Biochemist: The target is a universal stress protein from Streptomyces mirabilis: MRAGELPEDERVPVVDGSPPSTAPYLPVVLGLDPDASADDLIGYAFGTAAVRSAPLHVVHPWTLPAGTLRPWRHRFPGTTVREHRVDGDPGPRLLEASARAGLLVVGRRTGRGPGRAARSLIRHAGCPVAVVPHD

The starting binder is a nanobody: QVQLQESGGGLVQAGGSLRLSCAASGRTSSIRAMGWFRQAPGKEREFVAAIGINPDFTNYADSVKGRFTISRDNAKNTVYLQMNSLKPEDTAVYYCAAAALPGSGEYKNYWGQGTQVTVSS

The predicted pose of the binder on its target:
């Protein structure tokens, strides 16, 4: 539509049971898995939040190493970032957050379908869900 | 299955030190990270510290940074929490936690029984 709009990667499917969000100011919510080498996922979420001028809320496992987000915060200094550490299954927290979010970003391994948690989010989320492949 | 057993809790005066240990047994090769949480009476359980397979990859709650140090001995499948400059606010039941990948590709968290730390003023 507009020349200045940075794209969502057209190879990244947005899969949800609801229509695409029309409220781009609402937070982008990123859900990180404990085992993810997740640069593609984190980069997509930061880039999308920046394009939308939206805050980024990161729901991550308690095991996430300190400093994982630091390079991305540096690259996107204008993006407000809030972190939410979880000590259990992130699914319920992500589902709750989706009710007031413009986009929910989760990962899947390249060549694999979404896991059980991601499938539940796609079915029940209150906002569009981007499922970003990663290695 | 992973089992976790904490030890080293007790009563200590404010300003003192205490070292907690957590021994893991069972399918310990599936463990990808270990750590500590704590719960004071009437409060929610809160994160304290975590350490990855690589012992340089650590994370701490802001409230304990500079006072607590997490470390691990991979040969013994044991993690330690060295707690220095203890304050009455550190009084809680401390729980060991492990994050494991049991072969299905989905992480599972395991918890110990907890050990009481009481810091008297």
């Amino acid at each position: 539509m507009r020349a200045g709009e940075l794209p969502e990667d057209e190879r990244v499917p947005v899969v949800d049971g609801s229509p695409p969000s029309t409220a781009p100011y609402l937070p982008v919510v990123l859900g990180l898995d404990p085992d993810a080498s997740a640069d593609d996922l984190i980069g997509y979420a930061f880039g999308t939040a920046a394009v939308r001028s939206a805050p980024l809320h990161v729901v991550h496992p308690w095991t996430l190493p300190a400093g994982t987000l630091r390079p991305w915060r540096h690259r996107f200094p204008g993006t407000t970032v809030r972190e939410h550490r979880v000590d259990g299954d992130p699914g319920p927290r992500l589902l709750e957050a989706s009710a007031r979010a413009g986009l929910l970003v989760v990962g899947r391994r390249t060549g694999r379908g979404p896991g059980r948690a991601a499938r539940s989010l796609i079915r029940h989320a209150g906002c569009p869900v981007a499922v970003v492949p990663h290695d | 299955q992973v089992q976790l057993q904490e030890s080293g809790g007790g009563l200590v005066q404010a300003g003192g030190s205490l070292r907690l240990s957590c021994a893991a047994s069972g399918r310990t090769s599936s463990i990808r990270a270990m750590g500590w949480f704590r719960q004071a009476p009437g409060k929610e359980r809160e994160f304290v510290a975590a350490i990855g397979i690589n012992p340089d990859f650590t994370n701490y709650a802001d409230s304990v940074k500079g006072r607590f140090t997490i470390s691990r001995d991979n040969a013994k499948n044991t993690v330690y929490l060295q707690m220095n400059s203890l304050k009455p606010e550190d009084t809680a039941v401390y729980y060991c936690a492990a994050a494991a990948l049991p072969g299905s590709g989905e992480y599972k968290n395991y918890w110990g029984q907890g050990t009481q730390v009481t810091v008297s003023s």

Where do they meet?

Structural biologist: Mostly on target loops. With each chain numbered sequentially, not by an antibody scheme, binder F37, F47, A50 and A97 surround target W62, and binder N109 hydrogen-bonds to it. Binder R45 forms a salt bridge with target D87. CDR2 lies along target L64 to A66, while CDR3 reaches target P34 and D35. These structures and all the outcomes, however plausible, are computed rather than measured.

Biochemist: Binder A97 rests against target W62, and binder Y107 against target P34 and D35. Following A97Q/Y107W, how does binding compare with the start?

Structural biologist: It is predicted to be far worse, with no reliable pose. Glutamine may crowd target W62, but the mutations cannot be judged separately. The start remains our template, the best design so far.

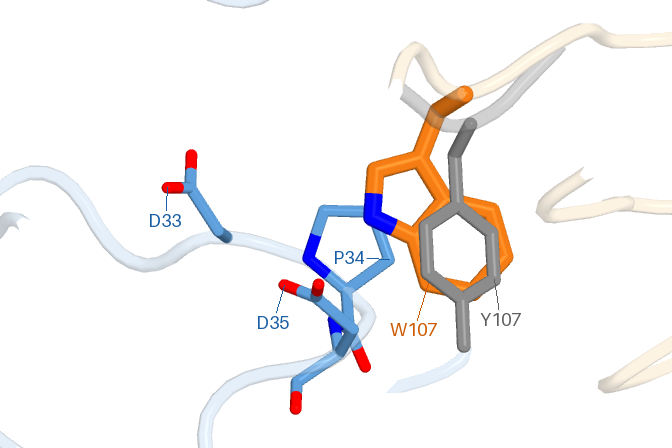
Y107W overlaid on the earlier pose near target D33, P34 and D35, with the old side chain gray, the new orange and the target blue. Throughout, dashed lines are the polar contacts of just the one model drawn; the text counts only contacts that most of the models share.

Biochemist: Binder A99 grazes target W62 and T63, and binder L101 has no consistent partner. Weaker or stronger with A99Q/L101R?

Structural biologist: Stronger, by prediction, and both mutations enter the template. Q99 packs against and hydrogen-bonds to target T63, while R101 just reaches target D35. Binder R32 and E44 gain salt bridges to target D35 and R93, respectively, though binder N59 and Y107 lose contacts. A polar partner for the threonine and positive charge near the aspartate may both help.

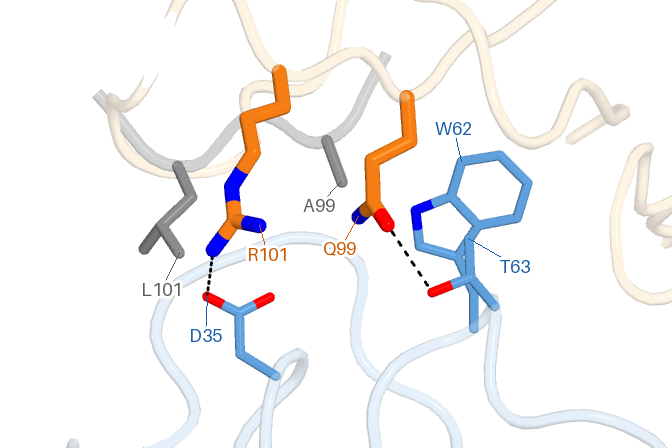
A99Q/L101R with target D35, W62 and T63.

Biochemist: Binder A50 sits against target W62, and binder Y107 now only brushes target D35. Would binding suffer with A50L/Y107A?

Structural biologist: Yes, predicted binding drops. L50 touches target W62 and T63, and A107 still brushes target D35, but the recently gained salt bridges disappear, as does binder F57's contact with target T63. Added bulk at 50 or lost bulk at 107 may shift the fit.

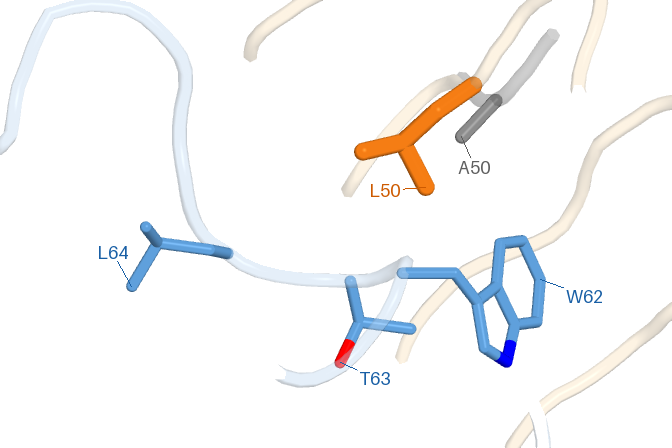
A50L with target W62, T63 and L64.

Biochemist: Binder F57 covers target T63 to P65, while binder N59 touches target A66 and hydrogen-bonds to target R85. Is binding preserved in the F57V/N59W variant?

Structural biologist: No, it is predicted to fall sharply, and no dependable pose emerges. Valine may cover too little of the loop, or tryptophan may not fit beside it.

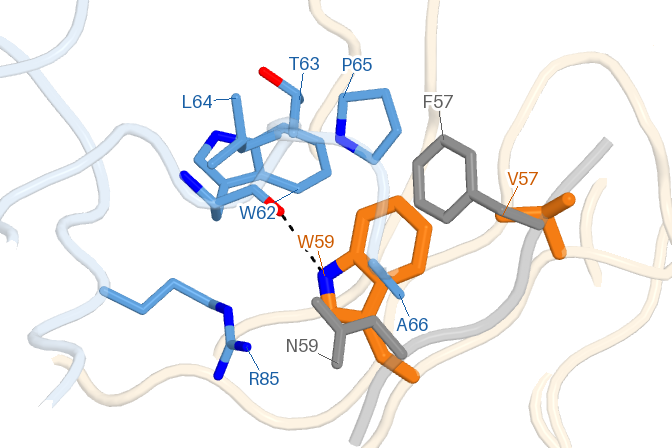
F57V/N59W with target W62 to A66 and R85.

Biochemist: Binder N109 hydrogen-bonds to target W62 and the backbone of target D87. Changing it along with N59, is binding up, down or flat after N59I/N109S?

Structural biologist: Far down in the prediction, without a credible pose. Isoleucine's side chain cannot hydrogen-bond and serine has less reach, so lost polar contacts are a plausible cause.

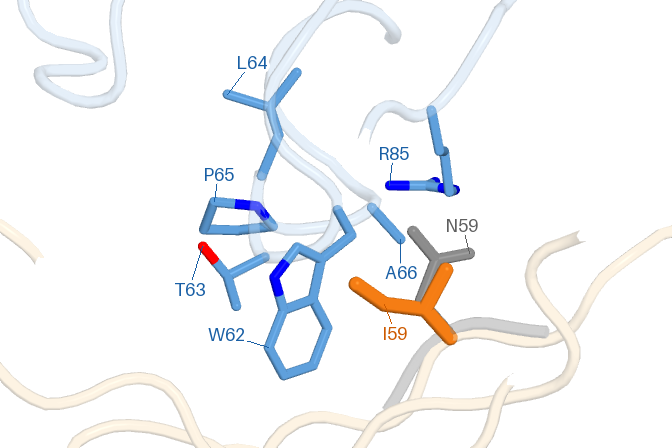
N59I with target W62 to A66 and R85.

Biochemist: F57L/N59Y/Q99D changes both CDR2 loop contacts and the glutamine bonded to target T63. How does it compare with the template?

Structural biologist: Predicted binding is comparable, so the template stays. L57 loses steady contact, Y59 leans on target R85, and D99 touches target W62 and T63 without the hydrogen bond. Binder D62 gains a salt bridge to target R82, while binder R32 and E44 lose theirs. Gains may offset losses.

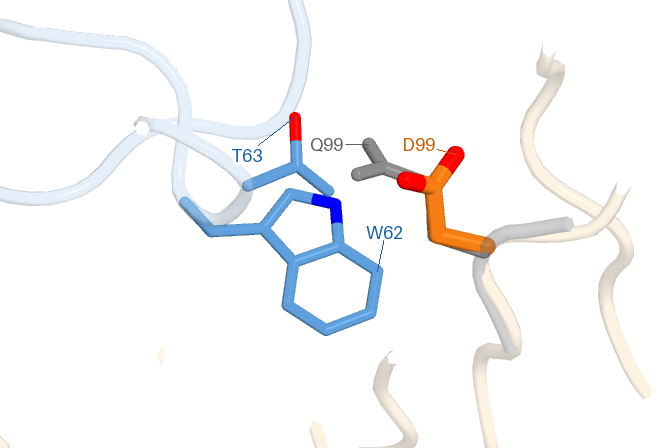
Q99D with target W62 and T63, the old binder overlaid on the new pose.

Biochemist: Next to binder F57 on that loop, binder T58 skims target A66. Weaker or stronger with F57L/T58S?

Structural biologist: Neither, as modelled, and the template is unchanged. L57 settles against target A66, which binder N59 stops packing against, and S58 stays peripheral. A smaller hydrophobic residue seems tolerable at 57.

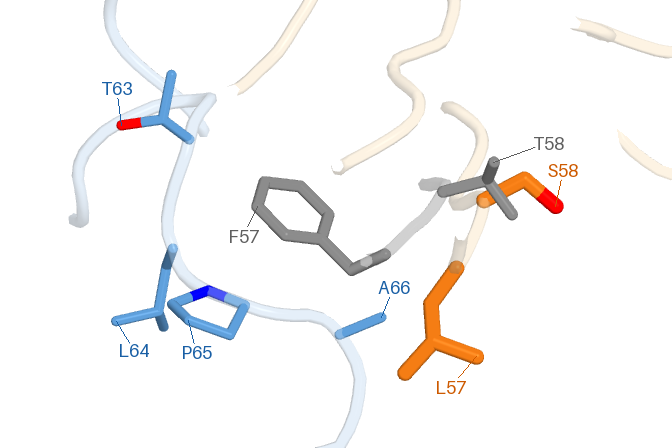
F57L/T58S with target T63 to A66.

Biochemist: Binder N59 contacts target A66 and R85, and binder R101 hardly meets target D35. Would binding suffer with N59W/R101K?

Structural biologist: Yes, severely by prediction, leaving no trustworthy pose. Lysine keeps the charge, and both variants containing N59W fare badly, so suspicion falls on the bulky tryptophan, though it is never changed alone.

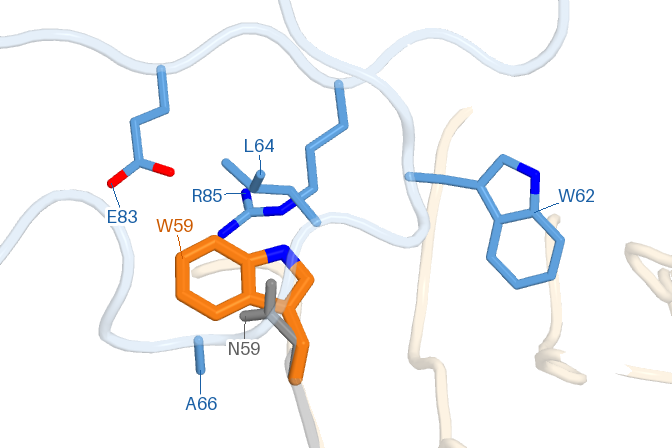
N59W overlaid on the earlier pose near target W62, L64, A66 and R85.

Biochemist: Binder F57 spans target T63 to P65, while binder Y107 only grazes target D35. Is binding preserved with F57Y/Y107W?

Structural biologist: Preserved and improved, the prediction says, making this the template. Y57 hydrogen-bonds to the backbone of target T63 and lies along target L64 to A66. W107 packs against target P34 and hydrogen-bonds to target D35, plausibly because an indole offers both a broad face and an NH donor. Binder N59 trades target R85 for the target L64 backbone. Either mutation could be responsible.

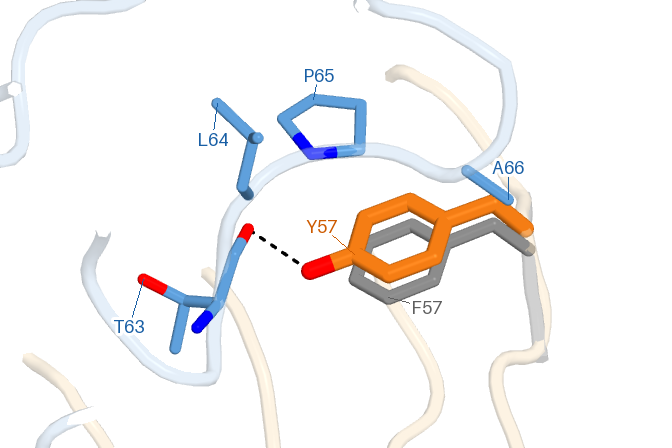
F57Y with target T63 to A66.

Biochemist: Now binder G35 lies just within reach of target W62, Y57 holds the loop, and binder R101 forms a salt bridge with target D35. Up, down or flat after G35D/Y57K/R101D?

Structural biologist: Predicted binding is far down, and the pose changes. The binder's new D35 pairs with target R52, K57 touches target V51, and D101 touches target S21. Charge beside target W62 and repulsion from target D35 may disfavor the original site.

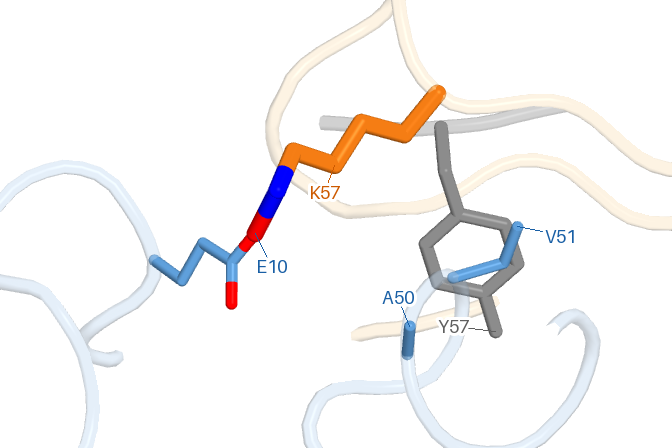
Y57K with target E10, A50 and V51, the old binder overlaid on the new pose.

Biochemist: Binder R32 touches target P34 and bonds to its backbone, binder M34 grazes target W62, and binder S104 has no regular contact. How does R32Y/M34L/S104P compare?

Structural biologist: It is predicted to bind better, and all three carry forward. Y32 rests on target T63, while L34 and P104 make only marginal contact. Binder R101 takes over the packing and backbone bond at target P34 and also hydrogen-bonds to target T63. Proline may stiffen CDR3, or removing R32 may make room for R101.

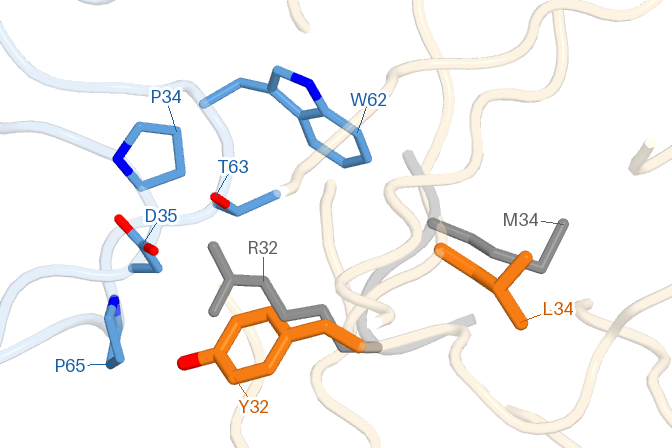
R32Y/M34L with target P34, D35, W62, T63 and P65.

Biochemist: Binder Y57 bonds to the target T63 backbone and touches target P65; binder E106 skims target D35. Weaker or stronger with Y57F/E106R?

Structural biologist: Stronger, as computed, giving a new template. F57 packs against target T63 and P65, and R106 still only skims target D35. Binder N59 gains a bond to the target W62 backbone, while binder N109 loses its bond to that residue. The contacts offer no clear explanation, though reversing the charge near the aspartate may help.

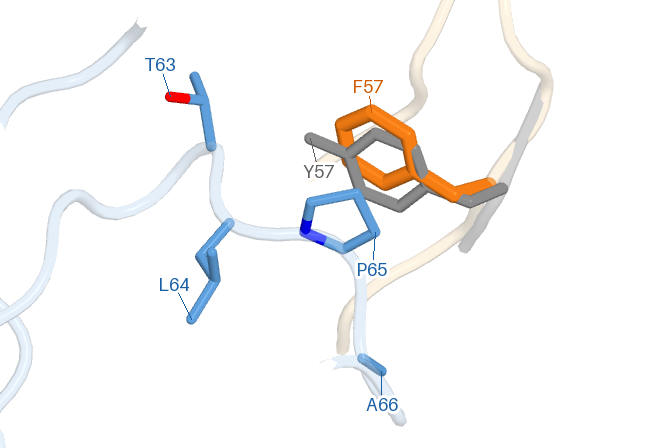
Y57F with target T63 to A66.

Biochemist: Binder R101 engages target P34, D35 and T63, and binder W107 covers target P34. Would binding suffer with R101L/W107Y?

Structural biologist: Yes, the predicted loss is large, with no reliable pose. Leucine lacks arginine's charge and hydrogen-bond donors. Both mutations restore starting residues, suggesting that the interface has come to depend on one or both replacements.

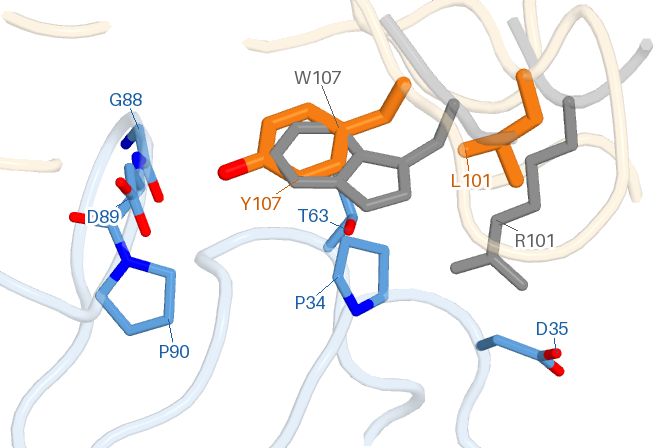
R101L/W107Y with target P34, D35, T63 and G88 to P90.

Biochemist: Binder Q99 packs against target P34, W62 and T63, hydrogen-bonding to the last, and binder W107 shares that proline. Is binding preserved with Q99L/W107Y?

Structural biologist: No, predicted binding is greatly reduced. L99 keeps the packing but loses the hydrogen bond. Y107 touches target P34 and bonds to target D35, while binder Y32 and R101 lose packing, despite new polar contacts elsewhere. Since the Q99D variant held steady without that bond, polarity at 99 or the larger ring at 107 may matter more.

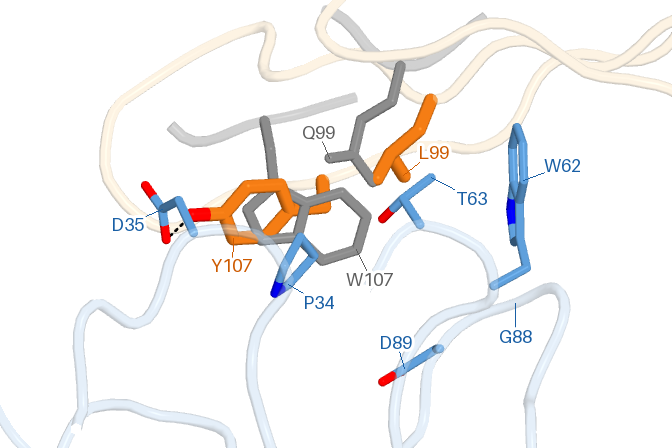
Q99L/W107Y with target P34, D35, W62 and T63.

Biochemist: Binder G35 brushes target W62, and binder A97 sits against it. Up, down or flat after G35Q/A97G?

Structural biologist: Far down by prediction, with no convincing pose. Glutamine may occupy space the tryptophan needs, while glycine removes a supporting methyl group.

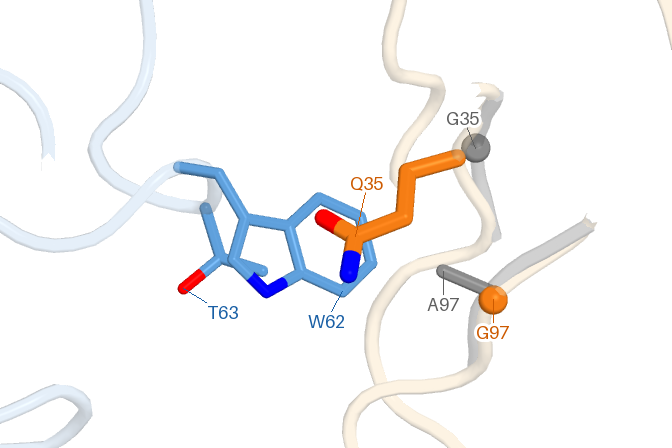
G35Q/A97G overlaid on the earlier pose near target W62 and T63.

Biochemist: Which design is best overall?

Structural biologist: The one carrying R32Y/M34L/A99Q/L101R/S104P/E106R/Y107W, with a confidently modelled interface and far better predicted binding than the start: QVQLQESGGGLVQAGGSLRLSCAASGRTSSIYALGWFRQAPGKEREFVAAIGINPDFTNYADSVKGRFTISRDNAKNTVYLQMNSLKPEDTAVYYCAAQARPGPGRWKNYWGQGTQVTVSS

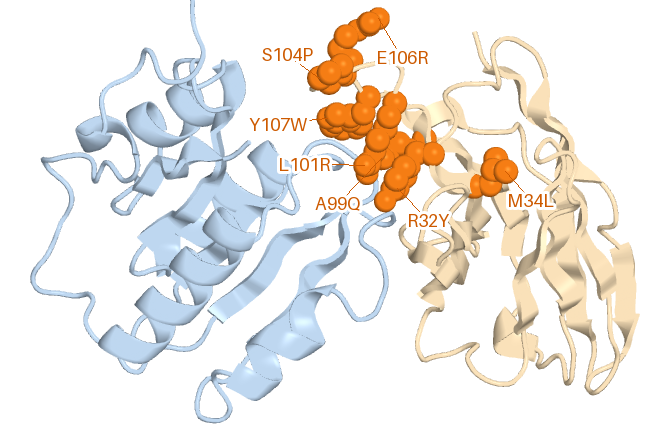
The final complex, with the target pale blue, the binder pale orange and side chains differing from the start as orange spheres.

Biochemist: What does this target want from a binder?

Structural biologist: The predictions favor a pocket for target W62 made of aromatic F37 and F47 and small G35, A50 and A97, with binder R45 and N109 holding target D87. Along target T63 to A66, they favor an aromatic at binder 57 and backbone-bonding N59, although leucine and tyrosine, respectively, can be tolerated. Around target P34, D35 and T63, they favor polar Q99, positive R101 and broad W107.

The mutations come in groups, so individual roles remain inferences. Still, the predictions argue against bulk or charge in the tryptophan pocket, tryptophan or isoleucine at binder 59, acid at 101, and leucine at 99 or 101 combined with a smaller ring at 107.